Improving a minibinder against a viral HxlR-type helix-turn-helix protein

The target is a viral protein containing an HxlR-type helix-turn-helix domain, and the sequence used here may be just one domain of it. The binding site spans several helices, their connecting loops, and a pair of strands with a loop between them. It mixes hydrophobic patches with many arginines and lysines.

Target sequence: MTYSNGYRTRRGILNVLLHYHRENTEATNVMILSDLRGRYGMDIKYIGYELRKLAADGMIKRRVYPRERKRDTYSLTDKALNTYKEWII

Starting binder, 81 residues in four helices: MTLEEAFEKLTEEQAYRLFVLDWGELRRLYEKYDEAGELSEEEIAKIVAKEIDEIFIELAEQYLEGKITDEDIKALIKEFQ

A model of the two together, with the target as the first chain:
Amino acid sequence: MTYSNGYRTRRGILNVLLHYHRENTEATNVMILSDLRGRYGMDIKYIGYELRKLAADGMIKRRVYPRERKRDTYSLTDKALNTYKEWII
Amino acid sequence: MTLEEAFEKLTEEQAYRLFVLDWGELRRLYEKYDEAGELSEEEIAKIVAKEIDEIFIELAEQYLEGKITDEDIKALIKEFQ
């Protein structure tokens, strides 16, 4: 169960982050949430879990803004870009 | 309770609130391991993911049992901003 729904959420996150990568922009939690719900109609239940797993797998990196936690962003690593270069669009 | 059971019982909004709350703890854990200076960022991410999964499950249990409320979580989130 978590496996199947988690895979869809993971792909959605990667697509969102690829979109922002092409715009030369990093994405906040709110930006990812908004796009998953609005663009892909996805259940956001798994977003935190999948973000953590993507970071643990080296596919995304988190940028911390010490004074403004809500500005913390996610972006694709080179590993993710090389792995998924032809997959998502 | 398992992680799978937690996701089955939580609503989307409840799960998102716990994600936002755990975000503060995630930052604290990253800082802890980074200050120790022995692990790469990827290694830290792996350890933190495991520790946060455990915290998420514990919070989900308390939330679903009514031991903490939506208002309690919102107040904690506000405090971490």

The structures and binding outcomes below all come from a computer model, with nothing measured at the bench. Mutations are always in the binder, and each candidate is made from and compared with the template, meaning the best design so far.

The first candidate is Trp23Gln, in binder helix 2. The tryptophan lies against target Asn29, Arg62, Arg69, Lys70 and Asp72, and hydrogen bonds to that aspartate. The predicted effect is positive, and this becomes the template. Glutamine trades those contacts for a hydrogen bond to target Asn29. Elsewhere, binder Tyr30 meets target Val64, while binder Asp53 loses its salt bridge to target Lys53. A small amide may suit these polar surroundings better than a bulky ring.

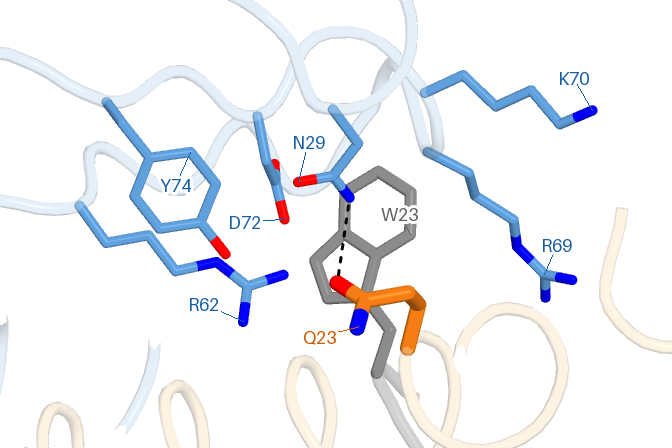
Trp23Gln, with the old side chain gray, the new one orange, and target residues including Asn29, Arg62 and Asp72 blue. Each close-up shows one of several predicted models, with close polar atoms joined by dashes; the text goes by what most predictions agree on, which may be fewer bonds.

Glu13Leu changes a helix 2 glutamate that paired with target Arg37 in the starting design but has no lasting contact in the template. The candidate ranks far worse, and the model cannot place it reliably on the target. The contacts do not explain this, though losing a negative charge near a basic surface may contribute.

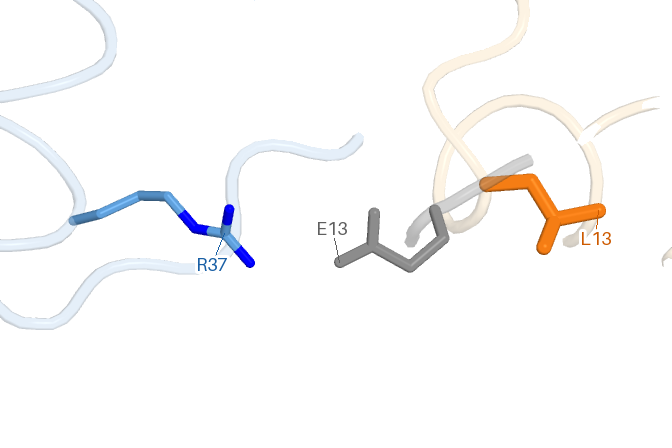
Glu13Leu laid onto the template's pose, with target Arg37.

Glu13Asp/Lys46Ile shortens the same glutamate and replaces a helix 3 lysine that rests on target Ala56. This is a far poorer predicted binder, with no dependable binding mode. Both new residues favor helices less than the old ones, but the blame cannot be assigned to either.

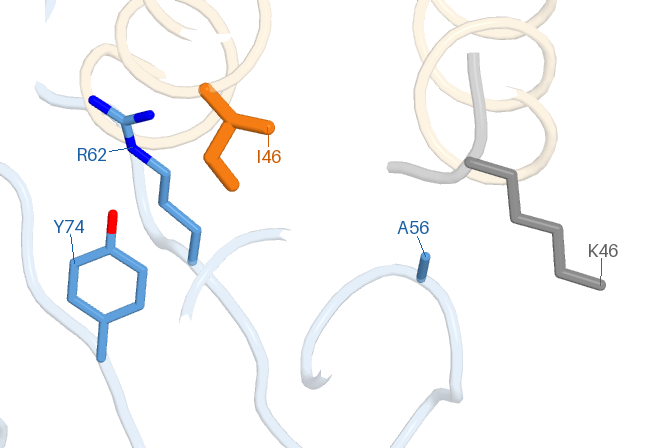
Lys46Ile overlaid on the template's pose, with target Ala56, Arg62 and Tyr74.

Phe19Ile alters the middle of helix 2, where the ring touches target Asn29, Ile47, Gly48 and Leu51. The predicted effect is strongly negative, and the docking becomes uncertain. Glycine leaves the target backbone exposed, and a flat ring probably covers that patch better than a short, branched side chain.

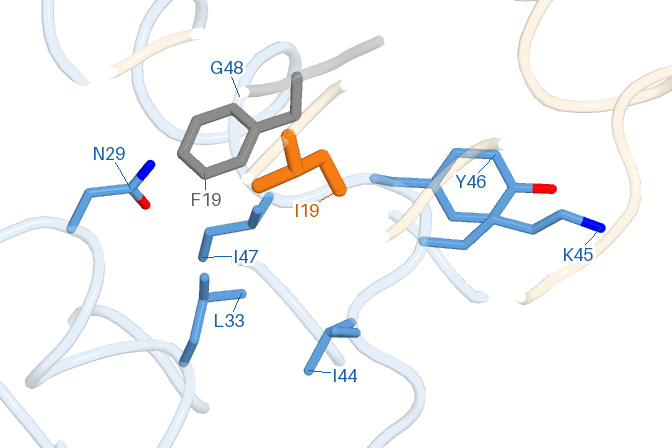
Phe19Ile with target residues including Asn29, Ile47 and Gly48.

Leu26Phe enlarges a helix 2 residue that sits against target Arg52 and Arg62. It ranks far worse, leaving no trustworthy complex. Aromatic rings can stack on arginine, but there may be too little room for one here.

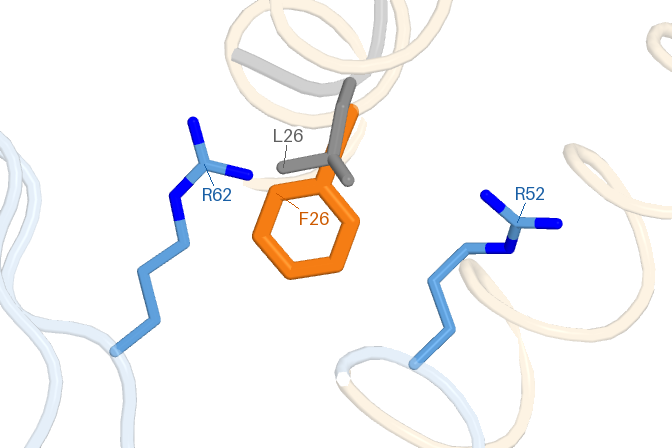
Leu26Phe with target Arg52 and Arg62.

Lys46Ala trims the lysine touching target Ala56 to a methyl group. The result is a much poorer predicted binder whose position is unresolved. Alanine is an excellent helix former, so lost reach or charge is a likelier cause than a weakened helix.

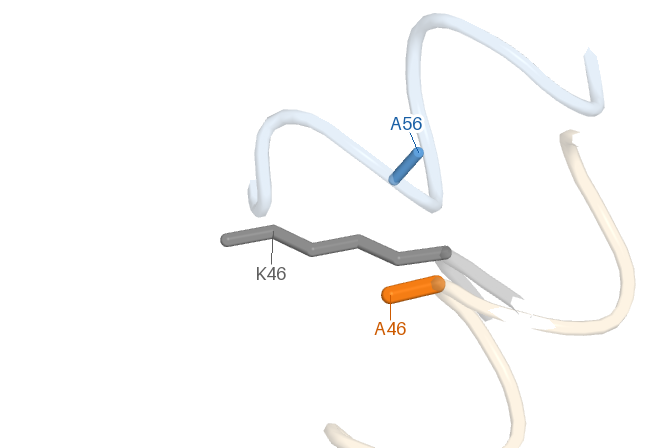
Lys46Ala placed on the template's pose, with target Ala56.

Arg27Tyr replaces a helix 2 arginine that touches target Val64 and Arg69, hydrogen bonds to the target backbone at Tyr65, Glu68 and Arg69, and forms a salt bridge with target Asp72. The predicted effect is negative. Tyrosine lies against target Val64 and Pro66, and binder Leu26 loses touch with target Arg52. The ring's packing apparently cannot repay the lost polar network.

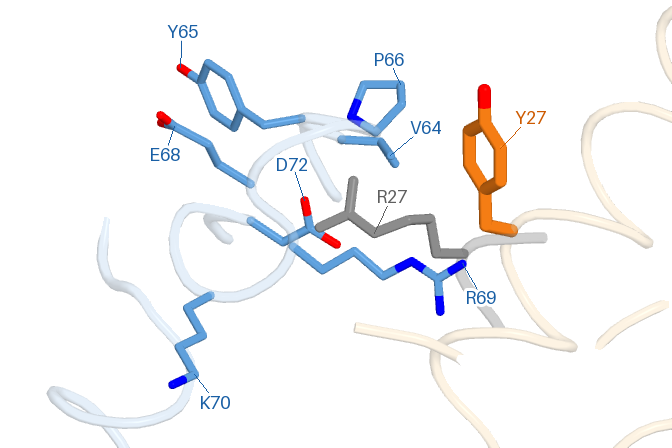
Arg27Tyr with target loop residues including Val64, Pro66 and Asp72.

Ala15Leu adds bulk where helix 2 meets target Lys45. The candidate ranks far worse and has no convincing placement. Binder Phe7 and Leu10 also engage that lysine through backbone hydrogen bonds, so a small residue may be what allows the close approach.

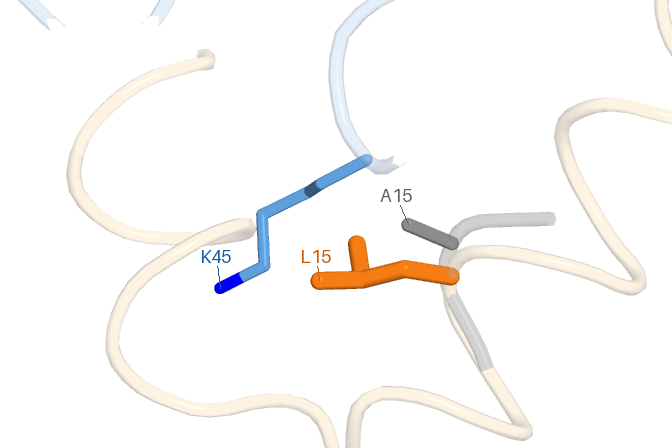
Ala15Leu superimposed on the template's pose, with target Lys45.

Glu12Arg/Glu31Asp changes both ends of helix 2. Binder Glu12 touches target Asp43 and Ile44 and hydrogen bonds to the latter's backbone, while binder Glu31 touches target Pro66. The predicted effect is strongly negative, with no reliable docking. Arginine might seem a better neighbor for an aspartate, but it could forfeit the backbone bond, and it adds positive charge near a basic site. Neither mutation is tested alone.

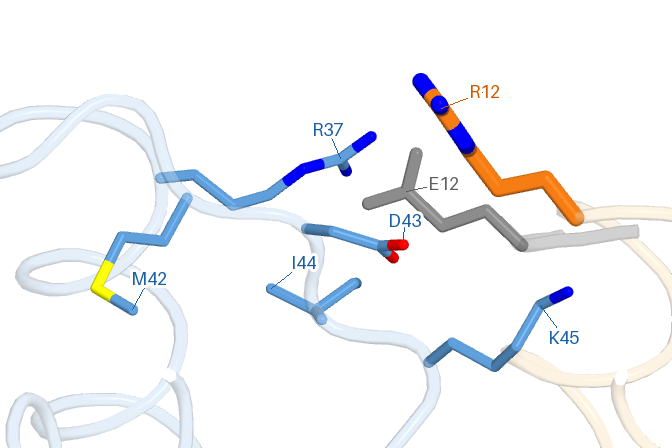
Glu12Arg laid onto the template's pose, with target residues including Arg37, Asp43 and Ile44.

Lys46Met puts an uncharged chain of similar length in place of the lysine on target Ala56. It is a far poorer predicted binder, and the model cannot settle on a complex. Taken with the alanine result, this suggests that the charged tip matters, although the modest contact does not show why.

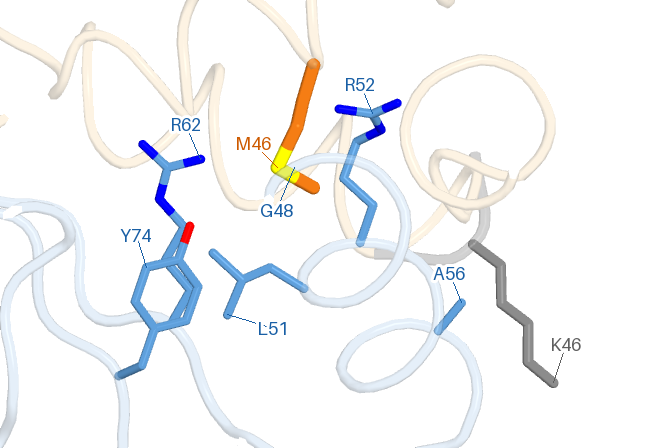
Lys46Met overlaid on the template's pose, with target residues including Arg52 and Ala56.

Arg27Asp reverses the charge of the arginine that holds the target's loop backbone and Asp72. It ranks worse. The aspartate forms a salt bridge with target Arg62 but sits near the like charge of target Asp72, and binder Tyr30 leaves target Val64. As with tyrosine, losing the bonds to the loop is the likely cost.

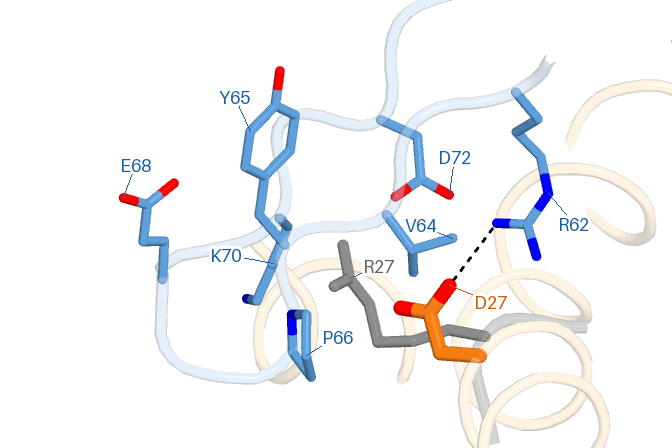
Arg27Asp with target residues including Arg62, Val64 and Asp72.

Phe19Leu swaps the ring over target Asn29, Ile47, Gly48 and Leu51 for a helix-friendly aliphatic group. The predicted effect is sharply negative, and the binding mode is uncertain. Since leucine fares like isoleucine, hydrophobicity alone seems insufficient without a ring's size and flatness.

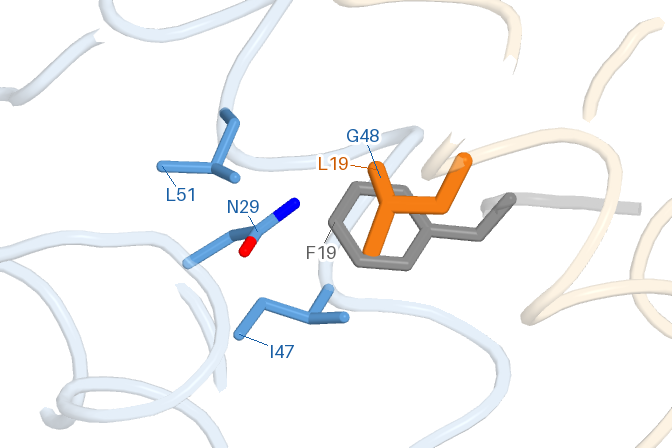
Phe19Leu with target Asn29, Ile47, Gly48 and Leu51.

Leu10Lys/Arg27Ala changes a binder loop residue that has a backbone hydrogen bond to target Lys45, and removes the arginine bonded to the target's loop. The pair ranks far worse, without a credible placement. Losing the arginine probably hurts, and lysine may disturb the binder's own packing, but their shares are unknown.

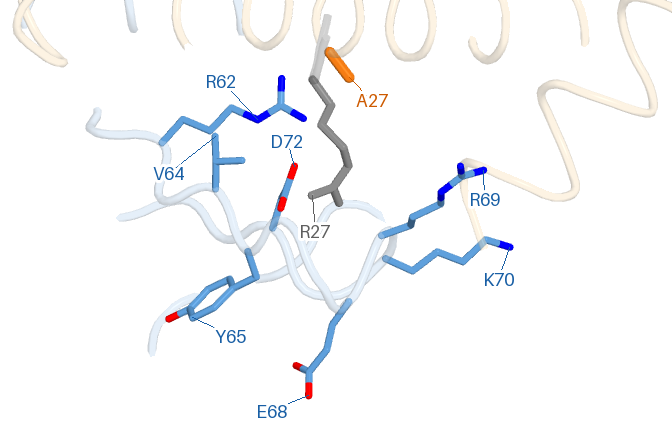
Arg27Ala placed on the template's pose, with target residues including Tyr65, Arg69 and Asp72.

Ala49Leu enlarges a helix 3 residue lying against target Arg52. This is a poorer predicted binder. Leucine finds no stable contact, and the interface shifts. Binder Phe7 gains packing with target Gly48 but loses it with target Lys45, binder Glu8 makes a backbone hydrogen bond to that lysine, and binder Asp22 pairs with target Arg52. Meanwhile binder Glu12 loses its bond to target Ile44, and binder Leu26 leaves target Arg52. The extra bulk plausibly nudges the binder into a less favorable fit.

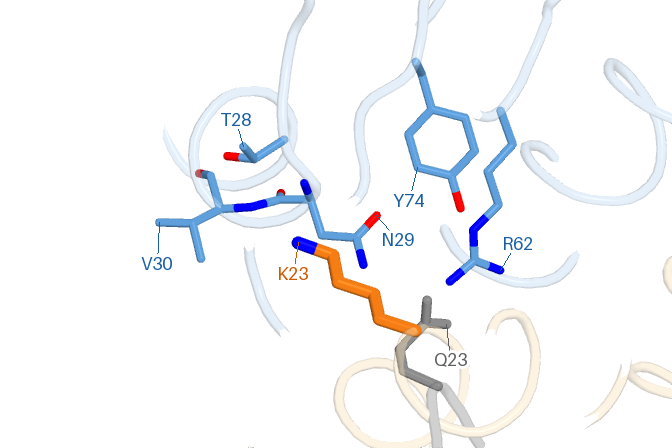
Gln23Lys, a separate mutation discussed next, laid onto the template's pose, with target residues including Asn29 and Arg62.

Gln23Lys/Glu79Asp, which comes just before Ala49Leu in the order tried and uses the same template, replaces the glutamine bonded to target Asn29 and shortens a helix 4 glutamate with no lasting target contact. Its predicted effect is strongly negative, and the complex is unresolved. A lysine near target Arg62 could be repelled, though the second mutation prevents a firm attribution. Ala49Leu, by comparison, is the milder setback.

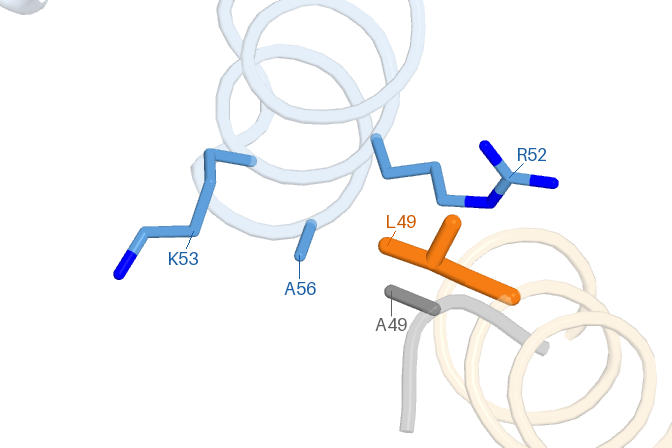
Ala49Leu with target Arg52, Lys53 and Ala56.

Glu31Ile replaces the helix 2 glutamate that touches target Pro66. The candidate ranks better and becomes the template, keeping Trp23Gln. Isoleucine reaches both Val64 and Pro66 of the target, and binder Arg27 adds packing against target Asp72. A nonpolar side chain probably matches this hydrophobic patch better than a carboxylate does.

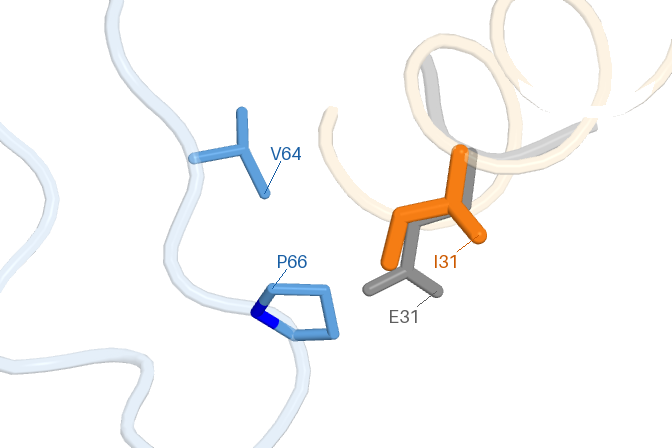
Glu31Ile with target Val64 and Pro66.

Phe80Trp enlarges a helix 4 residue that has a backbone hydrogen bond to target Arg69. The predicted effect is about neutral, so the template keeps phenylalanine. The same bond persists, as is reasonable for a contact that does not depend on the ring.

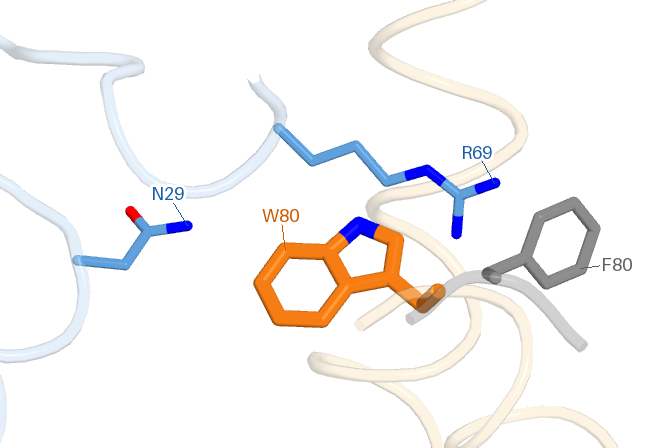
Phe80Trp with target Asn29 and Arg69.

Phe7Glu puts a charge in helix 1, where the ring nestles against target Lys45, Tyr46 and Tyr49, with a backbone hydrogen bond to the lysine. It is a far poorer predicted binder and cannot be positioned with confidence. Any attraction to the lysine presumably fails to make up for the lost aromatic packing.

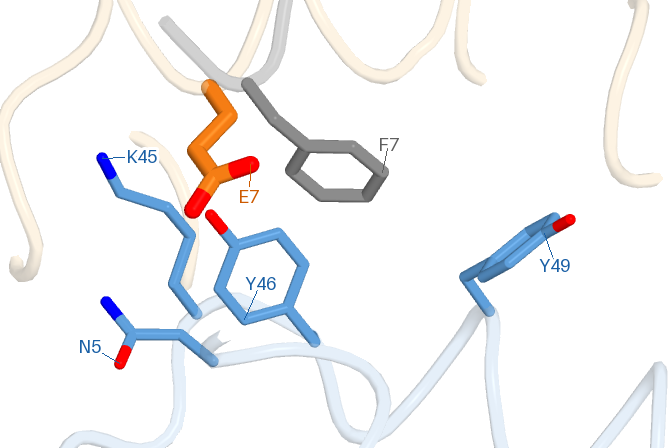
Phe7Glu superimposed on the template's pose, with target residues including Lys45, Tyr46 and Tyr49.

Phe19Trp/Ile52Met changes the ring that now touches target Ile47, Gly48 and Leu51, along with a helix 3 isoleucine against target Arg52. The predicted effect is positive, and both mutations are kept. Tryptophan stays on target Ile47 and Gly48, giving up target Leu51 to reach target Asn29 and Leu33, while methionine remains on target Arg52. Binder Asp22 gains a salt bridge to that arginine, and binder Gln23 a hydrogen bond to target Arg62. Binder Phe80 exchanges its bond to target Arg69 for packing against target Asn29, and binder Glu42 leaves target Gly58. A benefit from the broader ring would fit the earlier results at this position, but neither mutation is isolated.

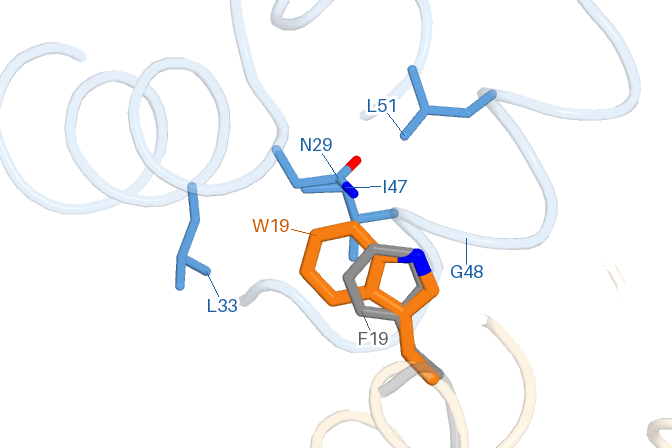
Phe19Trp with target Asn29, Leu33, Ile47, Gly48 and Leu51.

The best design overall is Trp23Gln/Glu31Ile/Phe19Trp/Ile52Met, which ranks far better than the start and has a confidently predicted interface.

Final sequence: MTLEEAFEKLTEEQAYRLWVLDQGELRRLYIKYDEAGELSEEEIAKIVAKEMDEIFIELAEQYLEGKITDEDIKALIKEFQ

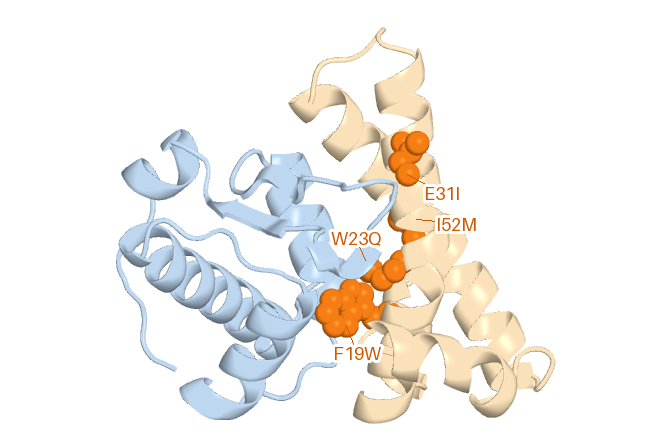
The whole final complex, with the target pale blue, the binder pale orange, and side chains that differ from the start as orange spheres.

For this target, the predictions favor an interface carried by binder helix 2. It does best with a large aromatic at 19 over target Ile47 and Gly48, a neutral hydrogen-bonding residue at 23, arginine at 27 for the target's loop backbone and Asp72, and a hydrophobic residue at 31 for target Val64 and Pro66. On the flanking helices, they favor an aromatic at binder position 7 against the target tyrosines and lysine at 46, while 52 accommodates methionine and 80 accepts either ring tried.

The predictions argue against extra bulk at binder Ala15, Leu26 and Ala49, and against smaller aliphatic residues at 19. They also favor keeping binder Glu13, despite its lack of a steady contact, and, less certainly, avoiding positive charge at binder positions 12 and 23.